Biochemist: The target is a bacterial AMMECR1 domain-containing protein: MSFADEALQAVRKTLEAVLAGRLAPQLTFADPRFKEQCGIFVTLKKHGELRGCIGLIRGVEPLAEAISEMAVAAATHDPRFPKVRLDELADIDIEISVLTPMSKVSDISEIKIGRDGLLLQYRGHSGLLLPQVPVEWNWDVEEFLENLCHKAGLPPGSHQEPGAVLLKFSADIFSENRREQV

The starting minibinder is: SISPAFLKLLKEFRKKVYGLKDPEKRQKLFEEAVKEAKKDAKGDEERFEEYVLLLRDVKNHGKAR

Predicted complex (target, then binder):
Amino acid sequence: MSFADEALQAVRKTLEAVLAGRLAPQLTFADPRFKEQCGIFVTLKKHGELRGCIGLIRGVEPLAEAISEMAVAAATHDPRFPKVRLDELADIDIEISVLTPMSKVSDISEIKIGRDGLLLQYRGHSGLLLPQVPVEWNWDVEEFLENLCHKAGLPPGSHQEPGAVLLKFSADIFSENRREQV
Amino acid sequence: SISPAFLKLLKEFRKKVYGLKDPEKRQKLFEEAVKEAKKDAKGDEERFEEYVLLLRDVKNHGKAR
């Protein structure tokens, strides 16, 4: 069983138990990557639409523990949405994003749409966008940066200001895709 | 590099701010968590700065879409 299969099954099993009012299951993992500490986001989509997305940008505990916590958070603590009901799970597709370490962007030409997520930090503001976001919206790099500034609550171009910190990262993205047919 | 006591604090803080829409209440909870983190850092400035970075990440980045 692949790392992706283990991760996706862990999220689904956790939500099935917790949304039914049971304790989260104690899961064991074969893949050694579950011992690693990295950022992780769990995204729930219902009929192709965002239903919840919560995560951490940096790892502070092993993925084996973080994945269940982020699954529950995405289902029950995303303030944009009501809590997921158990009867919705059959209509929900699970996506997991496991983040690579962050590195500074020295020049915006380093940014590659589809590969890179971005984090902007400036004057106590911050905003983050995952790598799949600009692809989903068909943004170029300038649009990506404009929306990142907006996400941070900052004017366009804030990423160029002295003292601004622009970081890039990538993600391994796994989803319970519908059948893909040629 | 983080202590078990701080990890517990971070998880408790995360529970409180996840789902909380009110930015003033989130900021107040953040400031309370920073005070507790300062006690745990025991005068180690580098450790304290790392703790604040992690708390700010949780405050600001539970949502990435």

Structural biologist: All the structures and outcomes here are computed predictions about the binding interface, not measurements.

Biochemist: The binder's loop residue Gly19 makes a backbone hydrogen bond with the target's His77. What does Gly19 to Leu do?

Structural biologist: Predicted binding is essentially unchanged. Leucine rests against His77 instead, perhaps trading one modest contact for another, so we keep glycine.

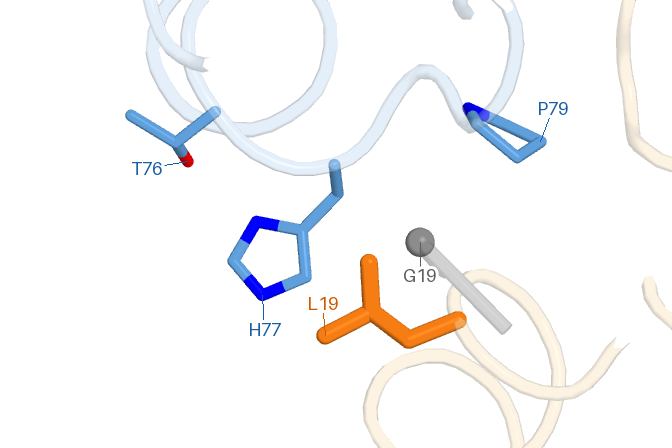
Gly19 to Leu near the target's Thr76, His77 and Pro79, with the old side chain gray, the new one orange and target residues blue. Throughout, dashed lines are the polar contacts of just the one model drawn; the description keeps to bonds found in a majority of the models.

Biochemist: In the binder's first helix, Arg14 forms a salt bridge with the target's Glu69 and touches Met70. And Arg14 to Asn?

Structural biologist: That is a poorer predicted binder, with no reliable placement on the target. Short, neutral asparagine probably cannot replace the charge pairing.

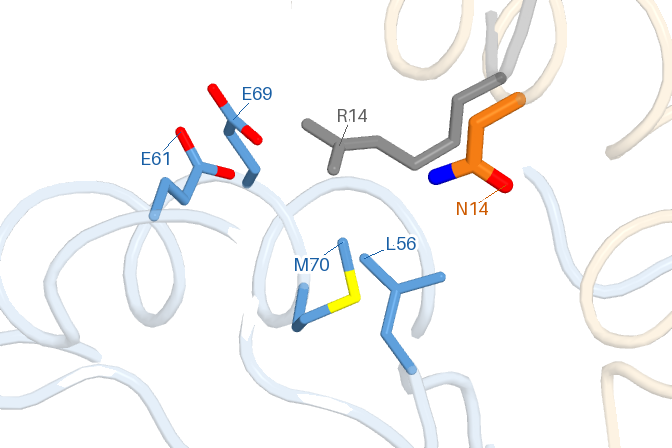
Arg14 to Asn, with the target's Leu56, Glu61, Glu69 and Met70.

Biochemist: How about His61 to Gly, in the binder's tail loop? The histidine only grazes the target's Gly55.

Structural biologist: It is predicted to be tolerated, without a gain, so histidine stays. Glycine brushes the target's Ile54, and the binder's Asn60 goes from hydrogen bonding with the target's Ser126 to simply touching it. There seems little to lose here.

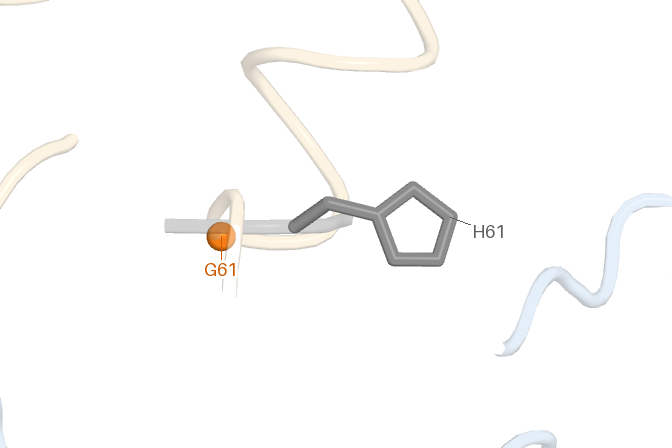
His61 to Gly, with the old binder laid onto the new pose.

Biochemist: Now Leu10 to Tyr, Tyr18 to Arg, Lys63 to Gln and Ala64 to Gly together. On the target, Leu10 touches Val60; Tyr18 meets Ile54, Ala73 and His77; Lys63 meets Arg80; and Ala64 meets Phe41 and Leu130.

Structural biologist: This is predicted to bind more tightly and becomes the working design. Tyr10, Arg18 and Gln63 keep those partners. Gln63 adds a backbone hydrogen bond to the target's Lys151, and Gly64 makes one with Leu130, though the binder's Gly19 and Asn60 lose hydrogen bonds. The tail may sit more snugly, but no single mutation can take the credit.

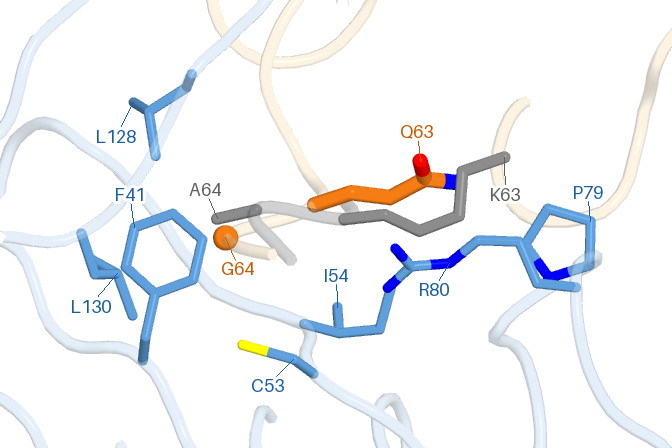
Lys63 to Gln and Ala64 to Gly, with target residues including Phe41, Arg80 and Leu130.

Biochemist: Lys11, in the first helix, pairs with the target's Glu61 and Glu69. What follows from Lys11 to His?

Structural biologist: Predicted binding is much weaker. Histidine hardly reaches the target's Val60 and Glu61, and the binder's Arg14, Arg18 and Leu53 also lose contacts. This acidic patch apparently needs a long, positively charged side chain.

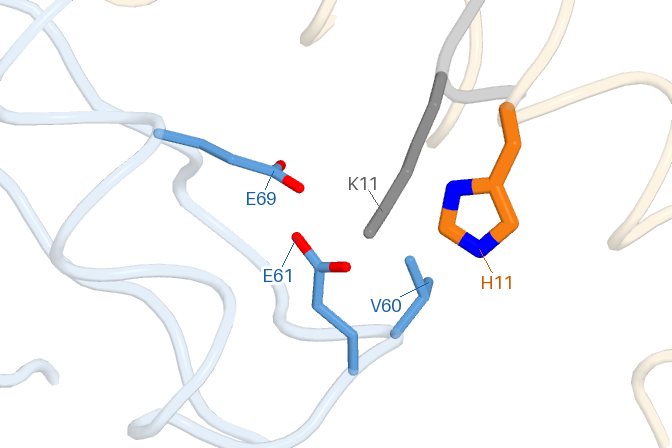
Lys11 to His, with the target's Val60, Glu61 and Glu69.

Biochemist: And Leu54 to Asn? That third-helix leucine lies against the target's Arg58 and Val60.

Structural biologist: It underperforms in silico. Asparagine only skims both, probably because it offers less nonpolar surface to the valine and the arginine's stalk.

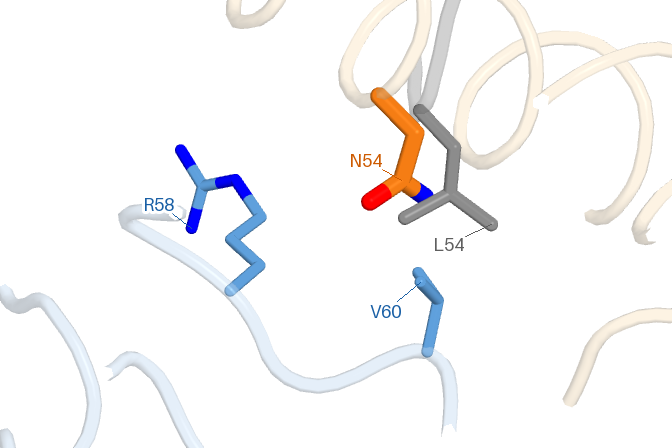
Leu54 to Asn, with the target's Arg58 and Val60.

Biochemist: Take Leu7 to Tyr, Arg14 to Lys, Lys21 to Tyr and Gln63 to Gly. On the target, Leu7 touches Val60; Arg14 meets Leu56, Glu61 and Glu69; Lys21 grazes Pro79; and Gln63 contacts Arg80 and Lys151.

Structural biologist: The combination is predicted to bind more weakly. The tyrosines add contact with the target's Glu61 and Pro79, but Lys14 loses Leu56, Gly63 loses Arg80, and the binder's Lys11 loses its bridge to Glu69. The losses may outweigh the gains, though blame cannot be assigned to one mutation.

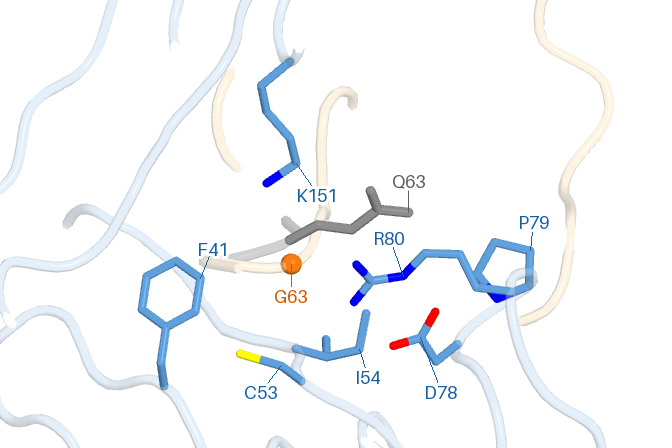
Gln63 to Gly, with target residues including Pro79, Arg80 and Lys151.

Biochemist: In the working design, His61 touches the target's Ile57 and Leu119 and hydrogen bonds to Gln121 and Ser126. What about His61 to Ser?

Structural biologist: Predicted binding holds about level, and we retain histidine. Serine makes only faint contact with Ile57 and Ser126, so the contacts don't explain this result.

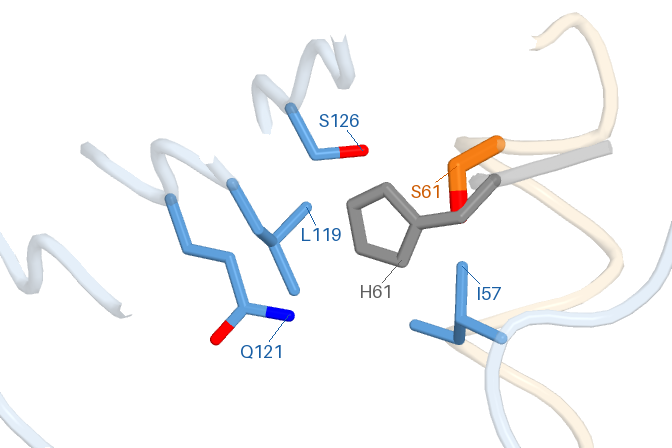
His61 to Ser, with the target's Ile57, Leu119, Gln121 and Ser126.

Biochemist: Next come Tyr10 to Leu, His61 to Gly, Gly62 to Leu and Gly64 to Lys. Tyr10 covers the target's Val60, His61 has those same partners, and the glycines bond to the backbones of the target's Gly55 and Leu130, respectively.

Structural biologist: This is predicted to be highly damaging, and no dependable pose emerges. Replacing both glycines may crowd the tail, although the mutations aren't separated here.

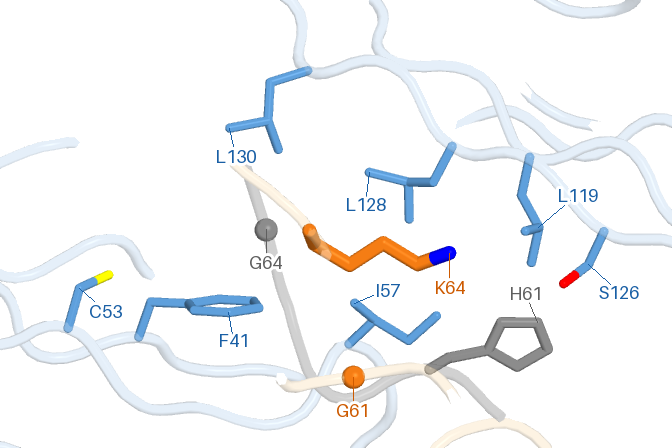
His61 to Gly and Gly64 to Lys, with target residues including Ile57, Ser126 and Leu130.

Biochemist: What does Gly64 to Lys do alone, given glycine's backbone bond with the target's Leu130?

Structural biologist: Predicted binding is weaker. That bond disappears, as does the one from the binder's Gln63 to the target's Lys151. Lysine only brushes the target's Phe41, Cys53, Ile54 and Arg80, suggesting that a side chain keeps the backbone from settling.

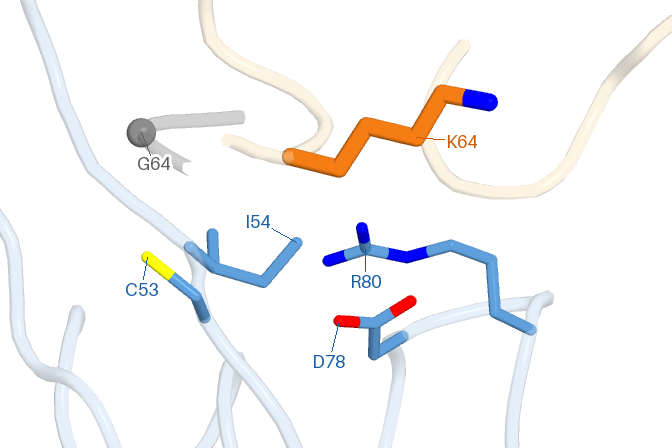
Gly64 to Lys, with the old binder laid onto the new pose beside the target's Cys53, Ile54, Asp78 and Arg80.

Biochemist: Leu53, in the third helix, leans on the target's Arg58. How does Leu53 to Met fare?

Structural biologist: It performs about equally in silico, so leucine remains. Methionine makes the same contact, and either nonpolar chain seems adequate.

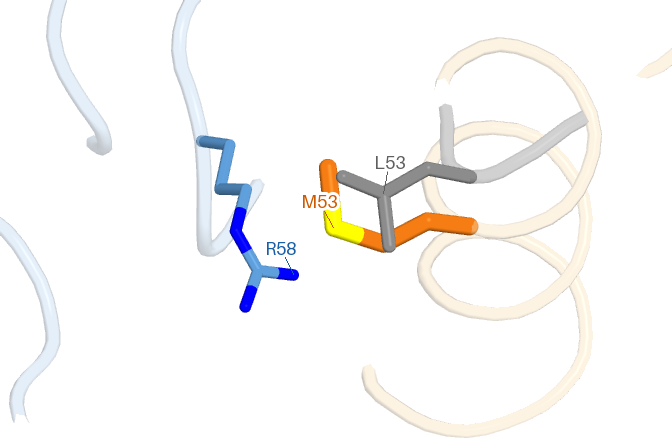
Leu53 to Met, with the target's Arg58.

Biochemist: Consider Tyr10 to Arg, Lys11 to Arg, Asn60 to Thr and Gln63 to Asp. On the target, Tyr10 touches Val60, Lys11 pairs with Glu61 and Glu69, Asn60 bonds through its backbone to Ser126, and Gln63 contacts Arg80 and Lys151.

Structural biologist: That is a far poorer predicted binder, with no trustworthy pose to inspect. A charge beside the target's nonpolar Val60 could be costly, but any of these mutations might contribute.

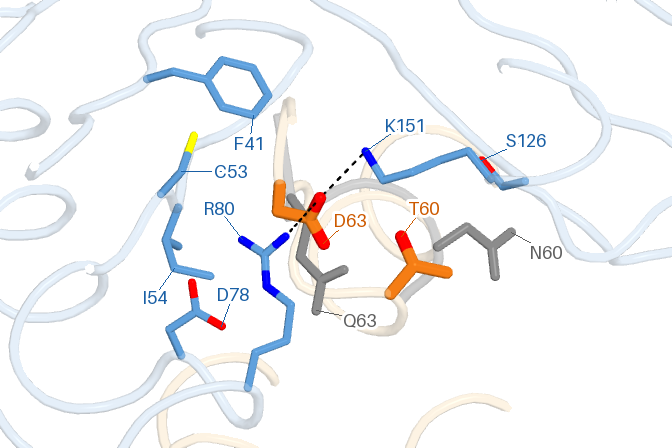
Gln63 to Asp and Asn60 to Thr, with target residues including Arg80, Ser126 and Lys151.

Biochemist: And Tyr10 to Leu, His61 to Thr, Gly62 to Pro and Gly64 to Ala? Their target partners include Val60, Ser126, Gly55 and Leu130, respectively.

Structural biologist: The design underperforms badly in silico. Leu10 keeps Val60 and Ala64 keeps the Leu130 bond, but Thr61 has no stable contact. Pro62 touches the target's Phe41 and Ile57 while losing the Gly55 bond, which points tentatively to a distorted tail.

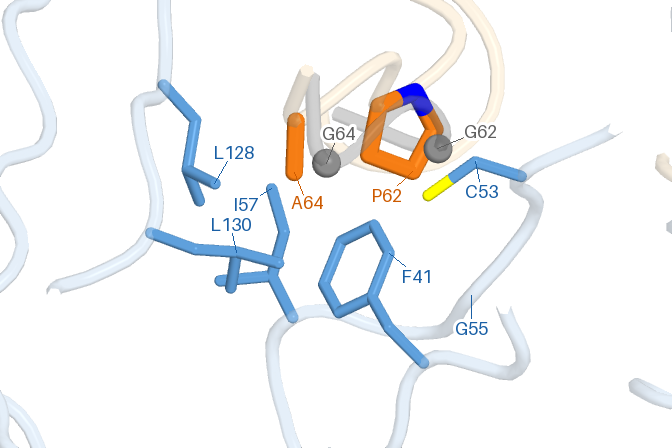
Gly64 to Ala and Gly62 to Pro, with target residues including Phe41, Gly55, Ile57 and Leu130.

Biochemist: The binder's terminal Arg65 forms salt bridges with the target's Glu95 and Glu136, touches Leu50, Cys53 and Val133, and sits near the positive Lys45. What happens with Arg65 to Tyr?

Structural biologist: It is predicted to be advantageous, and the working design takes it on. Tyrosine keeps the nonpolar contacts and the backbone bonds to the target's Arg80 and Lys151, adds Thr43, and hydrogen bonds to Lys45 and Glu136. Filling this pocket without repelling Lys45 probably outweighs the lost salt bridges.

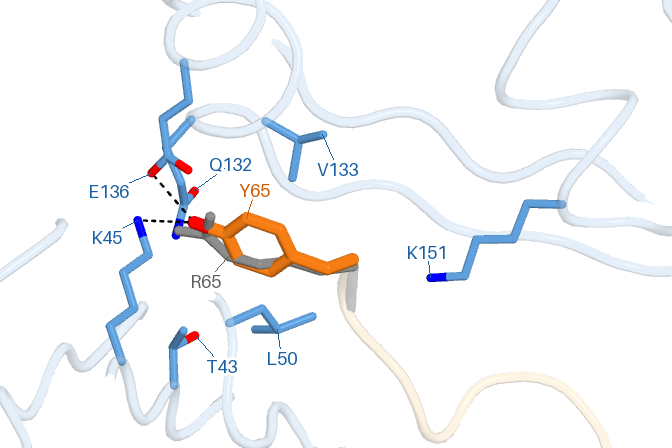
Arg65 to Tyr, with target residues including Thr43, Lys45, Leu50, Val133 and Glu136.

Biochemist: What about Gly62 to Pro by itself, where glycine bonds to the backbone of the target's Gly55?

Structural biologist: It is predicted to bind far more weakly. The pose shifts, proline finds no lasting contact, and the binder's Arg14, Arg18 and Lys21 each lose a partner. Proline's rigid ring and missing amide hydrogen likely prevent the backbone pairing.

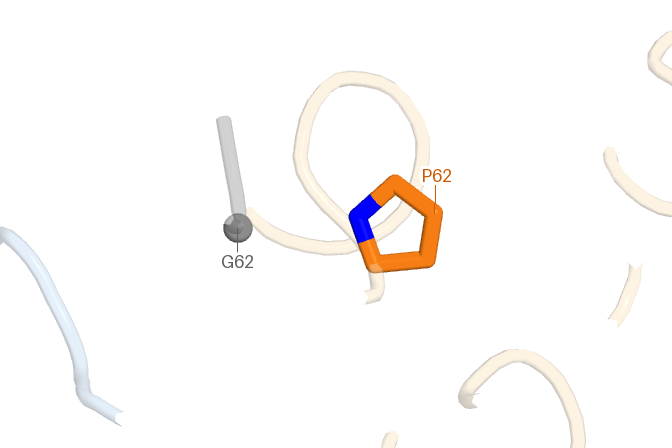
Gly62 to Pro, with the old binder laid onto the new pose.

Biochemist: Gly64 now bonds to the backbones of the target's Cys53 and Leu130. And Gly64 to Ala alone?

Structural biologist: Predicted binding is much weaker. Alanine touches the target's Phe41 and Leu130, but both bonds go, along with the binder's Gln63 bond to the target's Lys151. Even a methyl group seems to hinder the tail's fit.

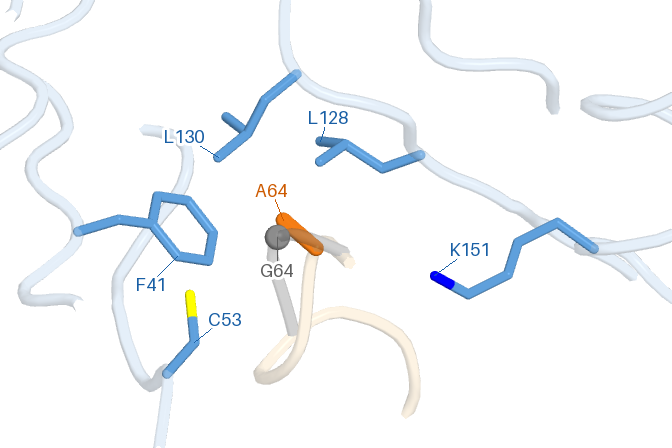
Gly64 to Ala, with the target's Phe41, Cys53, Leu128, Leu130 and Lys151.

Biochemist: The binder's loop residue Arg18 rests on the target's Ala73 and His77. What does Arg18 to Phe do?

Structural biologist: It outperforms the working design in silico and is carried forward. Phenylalanine keeps both contacts and adds the target's Ile54 and Met70. This largely nonpolar patch probably suits a ring better than a charge.

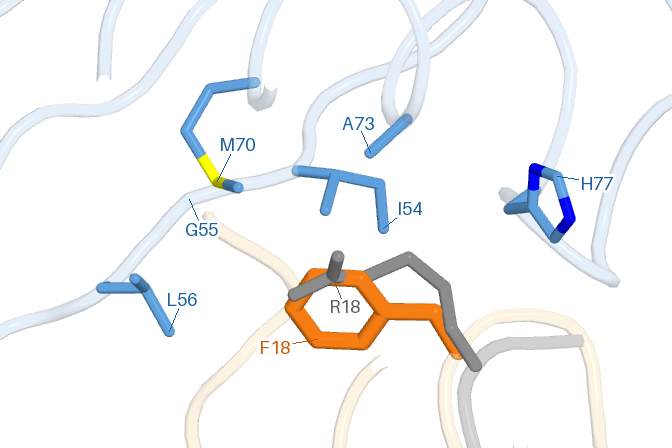
Arg18 to Phe, with target residues including Ile54, Met70, Ala73 and His77.

Biochemist: Which design comes out best overall?

Structural biologist: That one, carrying Tyr10, Phe18, Gln63, Gly64 and Tyr65. It is predicted to bind far more tightly than the start, with a confidently modelled interface: SISPAFLKLYKEFRKKVFGLKDPEKRQKLFEEAVKEAKKDAKGDEERFEEYVLLLRDVKNHGQGY

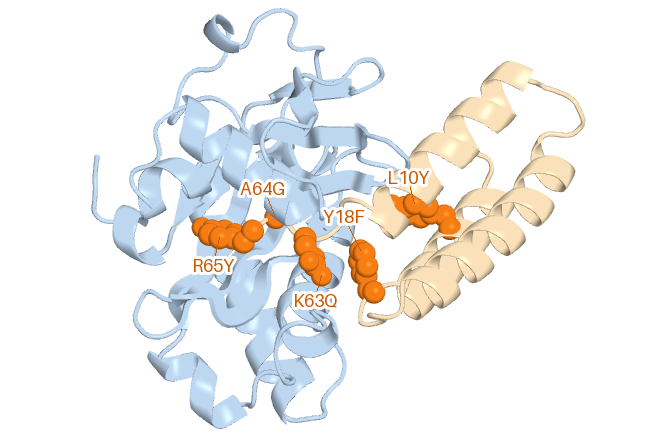
The final complex, with the target pale blue, the binder pale orange and side chains that differ from the start as orange spheres.

Biochemist: So what does this target want from a binder?

Structural biologist: The predictions favor long, positive side chains at binder positions 11 and 14, facing the target's Glu61 and Glu69, and nonpolar bulk at 54, against Arg58 and Val60. They favor phenylalanine at 18, over the target's Ile54, Met70, Ala73 and His77, and tyrosine at 65, between Lys45 and Glu136. Glycines at 62 and 64 appear to let the tail pair with the target's backbone, while binder positions 19, 53 and 61 tolerate the substitutions tried. The predictions argue against shorter, neutral residues at 11 and 14, a small polar one at 54, proline at 62, and even a small side chain at 64.